# Shaping a minibinder for a Tylenchina globin

Target, a globin domain-containing protein from Tylenchina: MKVMEPGFRRTQSLRYPRGVSNVAANGIKRARPSFRSKSSRGRPEGGSSSLSRMTSTQKQALISSWRVLKPQAHSLMRKILTDLETVCPKVKDIFYKAALVDCFVNKEPKRSSTMDEHIKLLIQFFDDLISNVEEESAAVAMIKQVGQHHAILNQTCGFHSDIWEQLGEIAMEKICQSDTVAKVREAGRAWRCLIAFVTDELRCGFDGETRAFSRRNSTEQLMDDNNDELLKKLQQIRLDYTSTVPME

Starting design, a 90-residue minibinder: MKKSEAEVVLEAAKEFLKILKVKMALQGASSEELKSFDEARRTIEEIKENHDDEDEVEEEILEPLEKFVKKFGLKLNRDAFLKFVKAVEE

The site is mostly helical. The binder's first helix lies against target residues I94 to F104 and reaches T114, H118 and the stretch from H149 to C157. A binder loop runs along target F104, V105 and N106, while the fourth helix faces target F104, L230, K233, L234 and I237.

All structures and binding effects described here come from computation, not from experiment. Each step mutates the reference, meaning the best binder design so far, and is judged against it.

## The fourth helix, the loops and their surroundings

What does A to K at position 87, in the fourth helix, do to the starting design?

Result: The variant is a better predicted binder and becomes the reference. Alanine rests against target K233 and forms a backbone hydrogen bond with it. Lysine instead lies along target I237 and makes a salt bridge with D240. Its long carbon chain and positive tip probably suit this pairing of a hydrophobic residue and an acid.

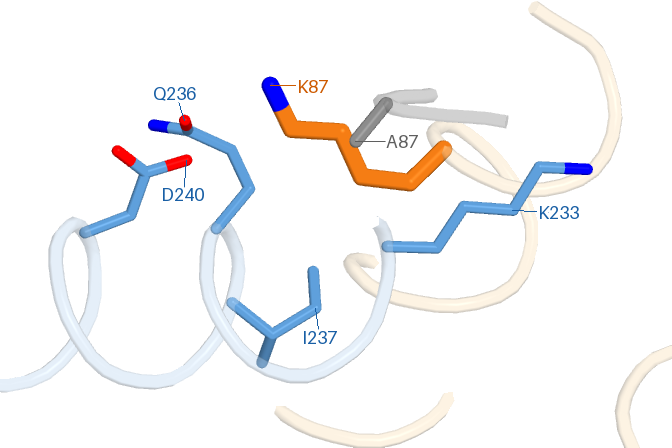
A to K at position 87, with the old side chain gray, the new one orange, and target K233, Q236, I237 and D240 blue. Only one of the repeated predictions is pictured each time, with dashes for its possible hydrogen bonds; some don't hold up in repeat predictions, and the text doesn't count them.

What follows from combining L to A at position 20, A to Q at position 29 and L to F at position 82?

Result: This design ranks far worse. In a binder loop, Q29 gains a hydrogen bond to the backbone of target H149, but A20 nearly loses hold of target V101, and binder I19 leaves target K97 and F104. Position 82 has no lasting contact either way. Thinner packing along the first helix may be responsible, though no mutation is isolated.

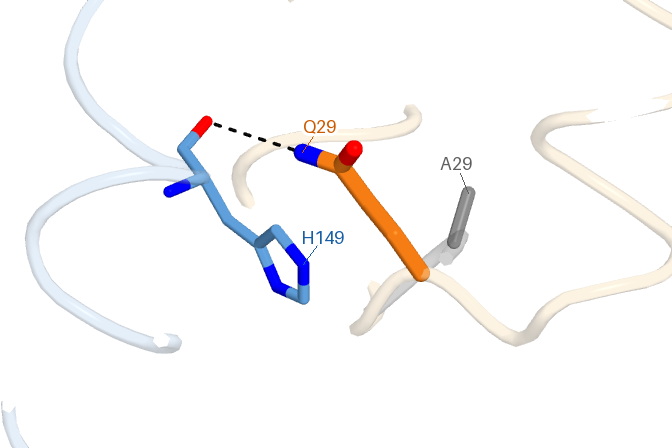
A to Q at position 29, beside target H149.

How does the loop respond to L to F at position 76 alone?

Result: The mutation gives a poorer predicted binder. Leucine sits against target F104, which phenylalanine only grazes. Nearby, binder K75 and N77 lose their packing against target N106 and V105, respectively. The rigid ring apparently fits this loop less well than the branched chain.

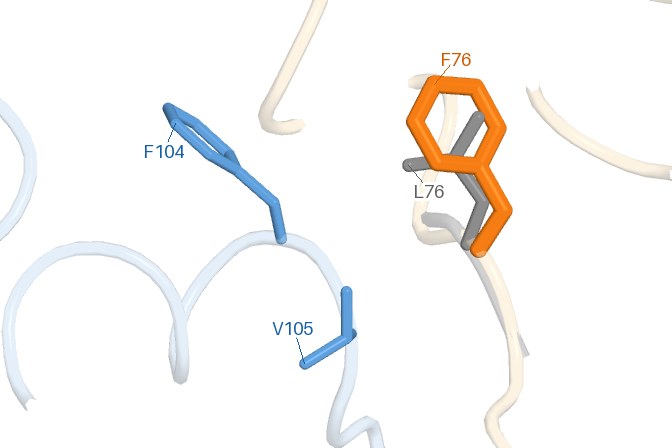
L to F at position 76, with target F104 and V105.

What about E to M at position 15, R to I at position 41 and K to R at position 75?

Result: Together they rank far worse. M15 extends from target L230 to N227 and L231, R75 adds a salt bridge with target E108, and position 41 stays off the interface. However, the binder shifts, and its I19 again leaves target K97 and F104. The new contacts seem not to repay that disturbance.

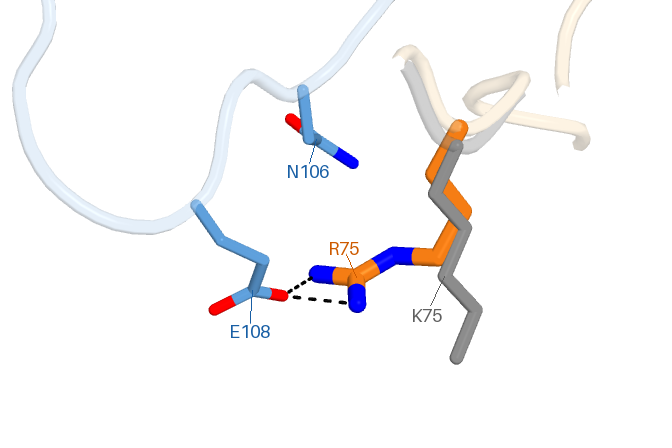
K to R at position 75, with target N106 and E108.

Where do R to T at position 41, L to W at position 76 and K to H at position 83 leave the design?

Result: It ranks about the same, so the reference stays. H83 settles against target I237 and Y241, which lysine only brushes. Meanwhile W76 hardly reaches target F104, binder I19 loses target L100 and F104, and T41 finds no regular partner. Gains and losses may cancel.

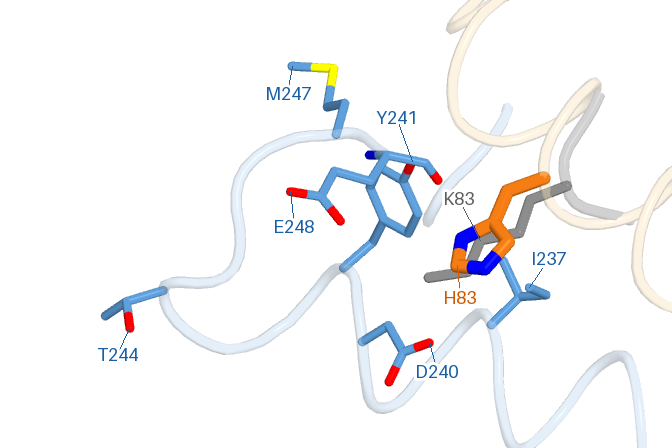
K to H at position 83, with target residues including I237, Y241 and T244.

## The first helix and its neighbours

What happens with F to L at position 16, K to E at position 23 and A to I at position 25?

Result: Predicted binding is essentially unchanged, and the mutations are not kept. L16 still meets target F104, and I25 fits against target I152 and L153. Reversing the charge at position 23 trades a salt bridge with target D102 for one with R111, while the hydrogen bond to T114 survives. This region offers a partner for either charge.

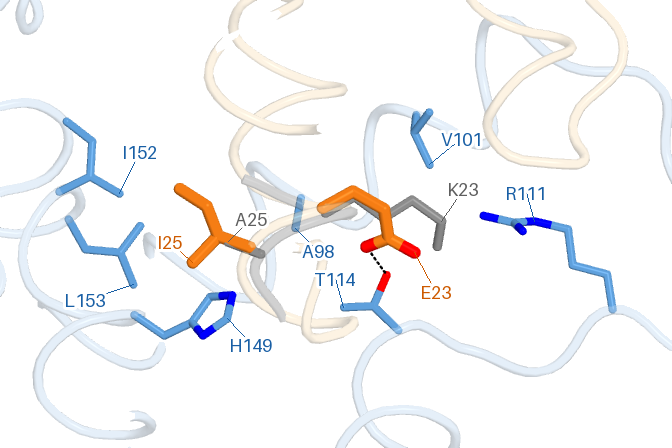
K to E at position 23 and A to I at position 25, with target residues including R111, T114, I152 and L153.

How do F to Y at position 16, K to Y at position 18 and L to Q at position 20 fare?

Result: The variant is a far poorer predicted binder. It cannot be placed reliably on the target, so its contacts are unknown. In the reference, F16 and L20 cover target F104 and V101, and making those binder positions more polar is one plausible cause.

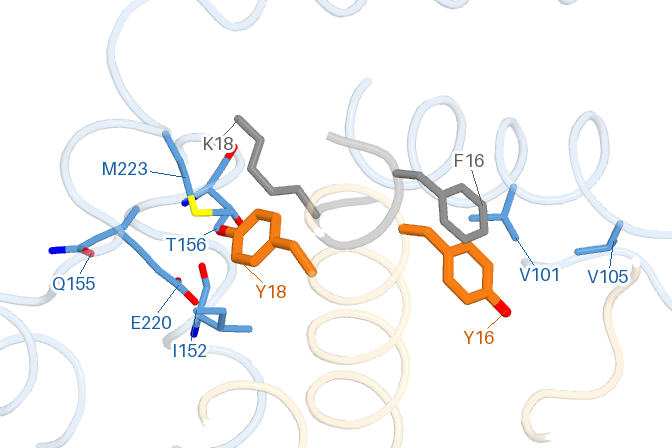
K to Y at position 18 and F to Y at position 16, overlaid on the reference pose near target V101, V105, I152 and T156.

What comes of F to W at position 16, L to Y at position 26 and D to E at position 79?

Result: The combination ranks far worse. Y26 gives up leucine's hydrophobic partners, target I94 and F95, and lies against H118, H150 and L153. W16 hydrogen bonds to the backbone of target V101, while E79 holds no contact. The binder shifts and its I19 loses target L100 and F104, suggesting that the larger rings do not fit the original arrangement.

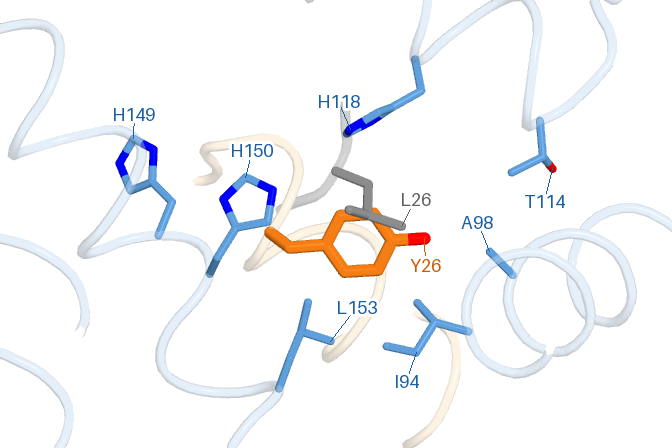
L to Y at position 26, with target residues including I94, H118, H150 and L153.

What if the step brings I to W at position 19, A to F at position 80 and F to S at position 84?

Result: It yields a poorer predicted binder. In a shifted pose, W19 keeps target K97 but exchanges L100, V101, F104 and L234 for I94, C157 and L231. F80 adds target C103 and Y241, whereas the small S84 loses target L234 and I237. Either set of lost hydrophobic contacts could matter.

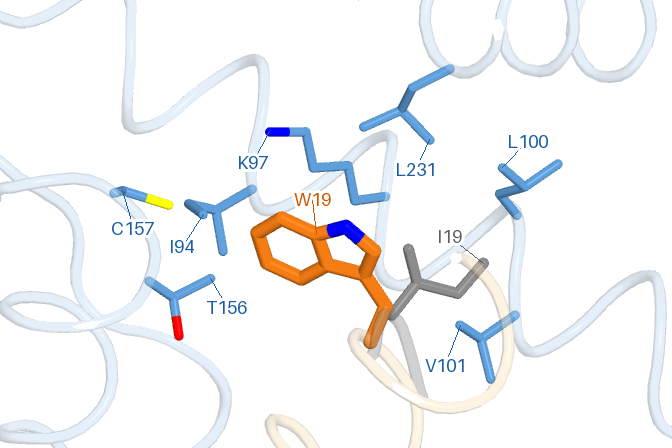
I to W at position 19, with target residues including I94, K97, C157 and L231.

Does E to W at position 15 make a difference on its own?

Result: The design ranks level with the reference and is set aside. Tryptophan keeps target L230 and adds N227 and L234. There appears to be room for a large ring here, but touching more of the target does not necessarily improve predicted binding.

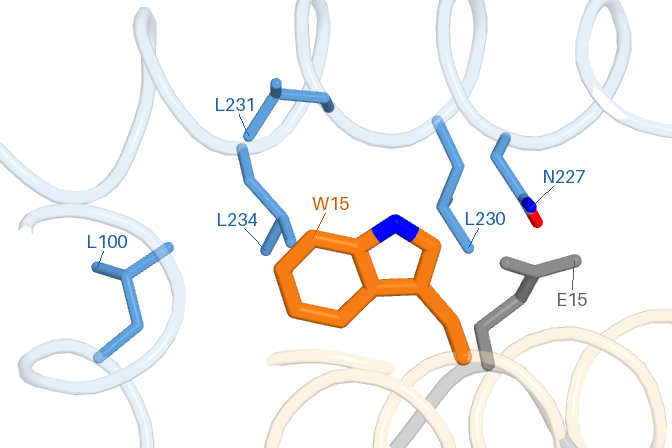
E to W at position 15, with target residues including N227, L230 and L234.

And R to Q at position 41, in the second helix?

Result: The variant is a comparable predicted binder, and the reference stands. Neither side chain engages the target consistently, which probably explains why removing the charge matters so little.

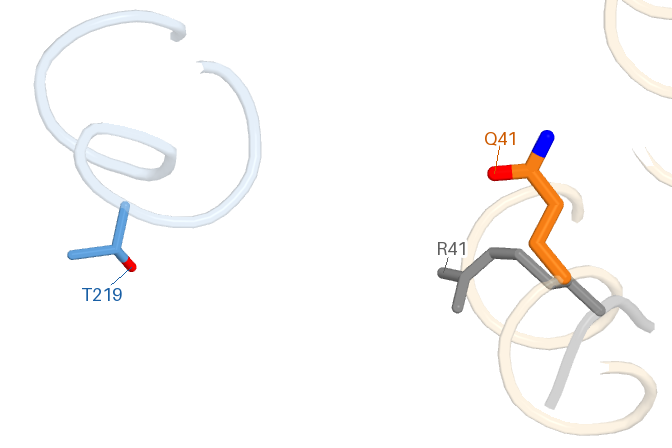
R to Q at position 41, with target T219.

What is the effect of I to T at position 19, L to F at position 20 and L to F at position 74?

Result: These mutations rank worse. The smaller, more polar T19 loses target L100 and F104. F20 adds target V105 and F74 retains it, but binder K75, L76 and N77 each lose some packing. Poorer coverage around target F104 is a reasonable explanation.

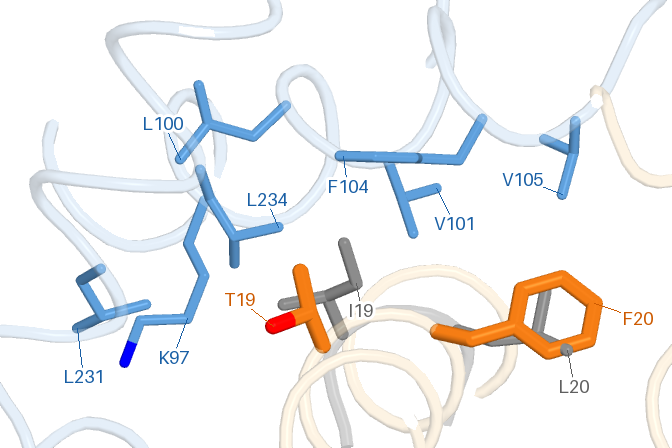
I to T at position 19 and L to F at position 20, with target residues including L100, V101, F104 and V105.

## Around target D102, F104 and I237

How does V to Y at position 88, near the binder's C terminus, compare?

Result: It ranks about the same and is not carried forward. Valine only skims target K233, and tyrosine finds no lasting partner, so little changes at the interface.

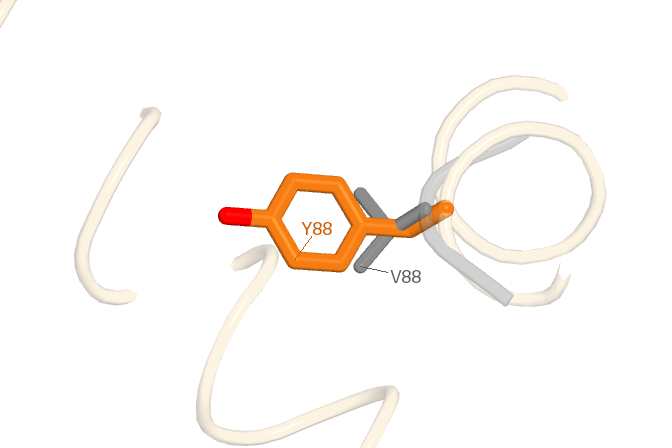
V to Y at position 88, with the old binder overlaid on the new pose and no target residue near enough to draw.

What do F to Y at position 16, Q to S at position 27 and A to G at position 80 produce?

Result: They produce a far poorer predicted binder. Y16 touches target V101 as well as F104, S27 remains marginal, and G80 loses most of alanine's contact with target F104. The binder moves, breaking hydrogen bonds from its K23 to target T114 and from its K75 to target N106. This step cannot separate the three contributions.

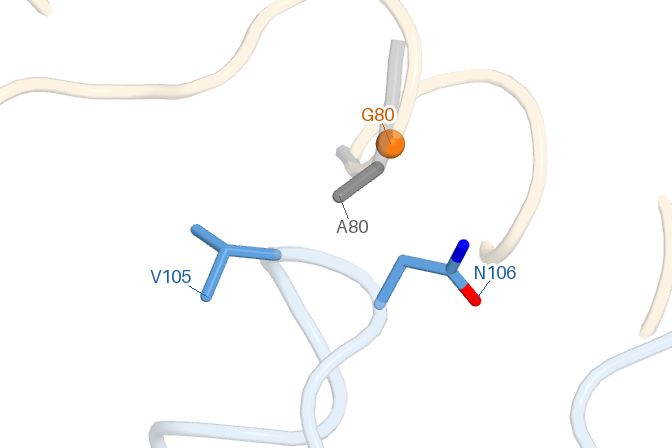
A to G at position 80, with the old binder overlaid on the new pose beside target V105 and N106.

How does the design rank with K to L at position 23, K to Y at position 83 and K to W at position 87?

Result: It ranks worse. L23 still meets target A98 and V101, and both new aromatic residues lie on target I237. Gone are the salt bridges to target D102 and D240 and the hydrogen bond to T114. Hydrophobic contact seems an inadequate substitute for these polar links.

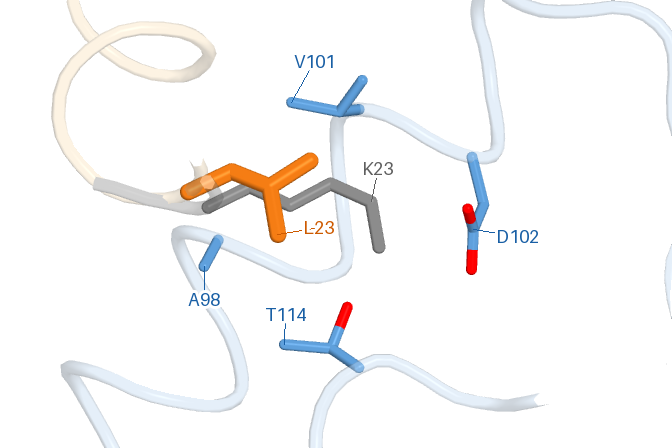
K to L at position 23, with target A98, V101, D102 and T114.

What does one extra methylene group do, in N to Q at position 77?

Result: The variant ranks far worse. Glutamine preserves the backbone hydrogen bond with target F104, but merely touches target N106, to which asparagine hydrogen bonds. Binder I19 also loses target K97. The longer chain probably misplaces the amide, although these modest changes do not fully explain so large a drop.

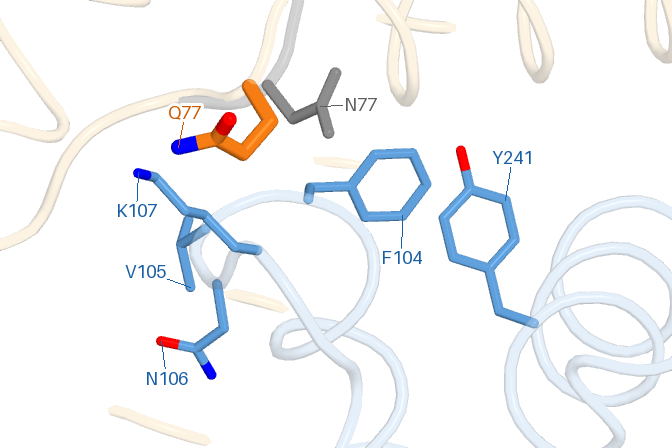
N to Q at position 77, with target residues including F104, V105 and N106.

What about E to I at position 11, K to L at position 14 and K to R at position 23, all in the first helix?

Result: This is a better predicted binder, and all three mutations enter the reference. I11 gains a hydrophobic contact with target L230, while position 14 stays clear of the target. R23 keeps the salt bridge with target D102 and hydrogen bonds to the backbone of A98 in place of T114, despite the nearby positive charge of target R111. Either I11 or R23 could account for the gain, but neither is tested alone.

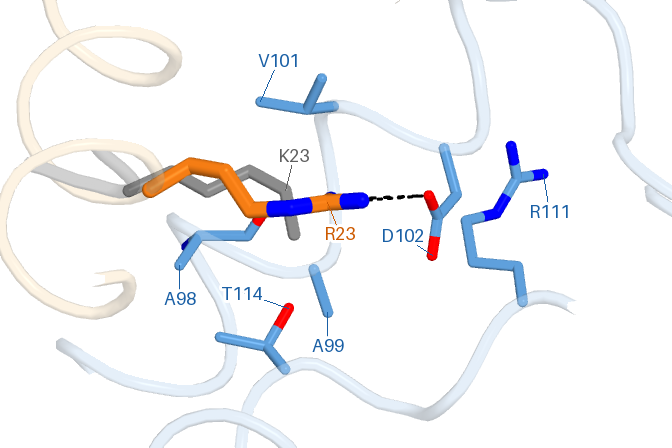
K to R at position 23, with target residues including A98, D102, R111 and T114.

On this new reference, what does F to Y at position 16 do by itself?

Result: The design ranks far worse, so F16 stays. Tyrosine retains target F104 and adds a hydrogen bond to the backbone of V101. Yet binder I19 loses target K97 and F104, and binder V22 loses target A98. Accommodating a single hydroxyl appears to loosen packing further along the helix.

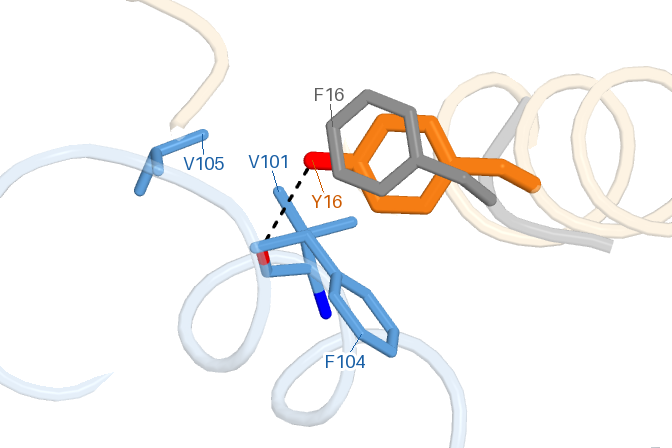
F to Y at position 16, with target V101, F104 and V105.

## The whole interface

The best design carries E to I at position 11, K to L at position 14, K to R at position 23 and A to K at position 87. It ranks better than the start, and its interface is predicted with confidence.

Final sequence: MKKSEAEVVLIAALEFLKILKVRMALQGASSEELKSFDEARRTIEEIKENHDDEDEVEEEILEPLEKFVKKFGLKLNRDAFLKFVKKVEE

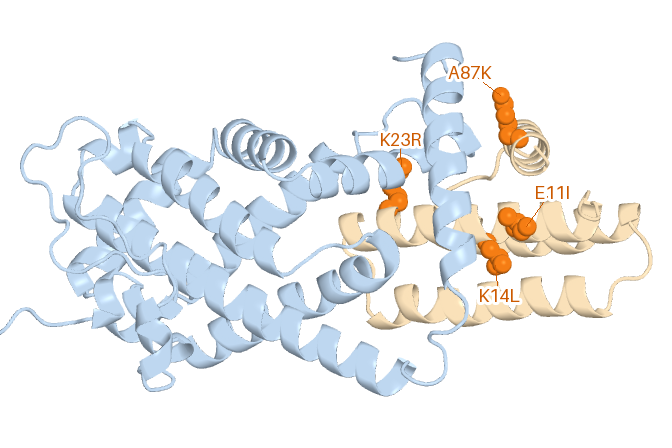
The final complex, with the target pale blue, the binder pale orange and the side chains that differ from the start as orange spheres.

What, then, does this target want? The predictions favor a closely fitted hydrophobic face on the binder's first helix, with F16, I19, L20, V22 and L26 covering the target from I94 to F104, and binder F84 spanning target F104, L234 and I237. In the binder loop, they favor leucine at 76 and asparagine at 77, alongside backbone hydrogen bonds to target F104 and N106.

Around that core, they favor long charged side chains: lysine at 87 for target D240, the only gain traced to a single mutation, and arginine or lysine at 23 for target D102. Glutamate at 23 is tolerated in one combination, where it pairs with target R111. Isoleucine at 11 may help by covering target L230, while the changes tried alone at 15, 41 and 88 make little difference.

The predictions disfavor tyrosine at 16, phenylalanine at 76 and glutamine at 77. Less certainly, because the evidence comes from combined mutations, they disfavor larger rings at 16 and 26, replacements for binder I19, L20 or F84, and trading the salt bridges for hydrophobic contact. Above all, they favor additions that leave the binder seated where it is, since every step that shifts the pose ranks worse.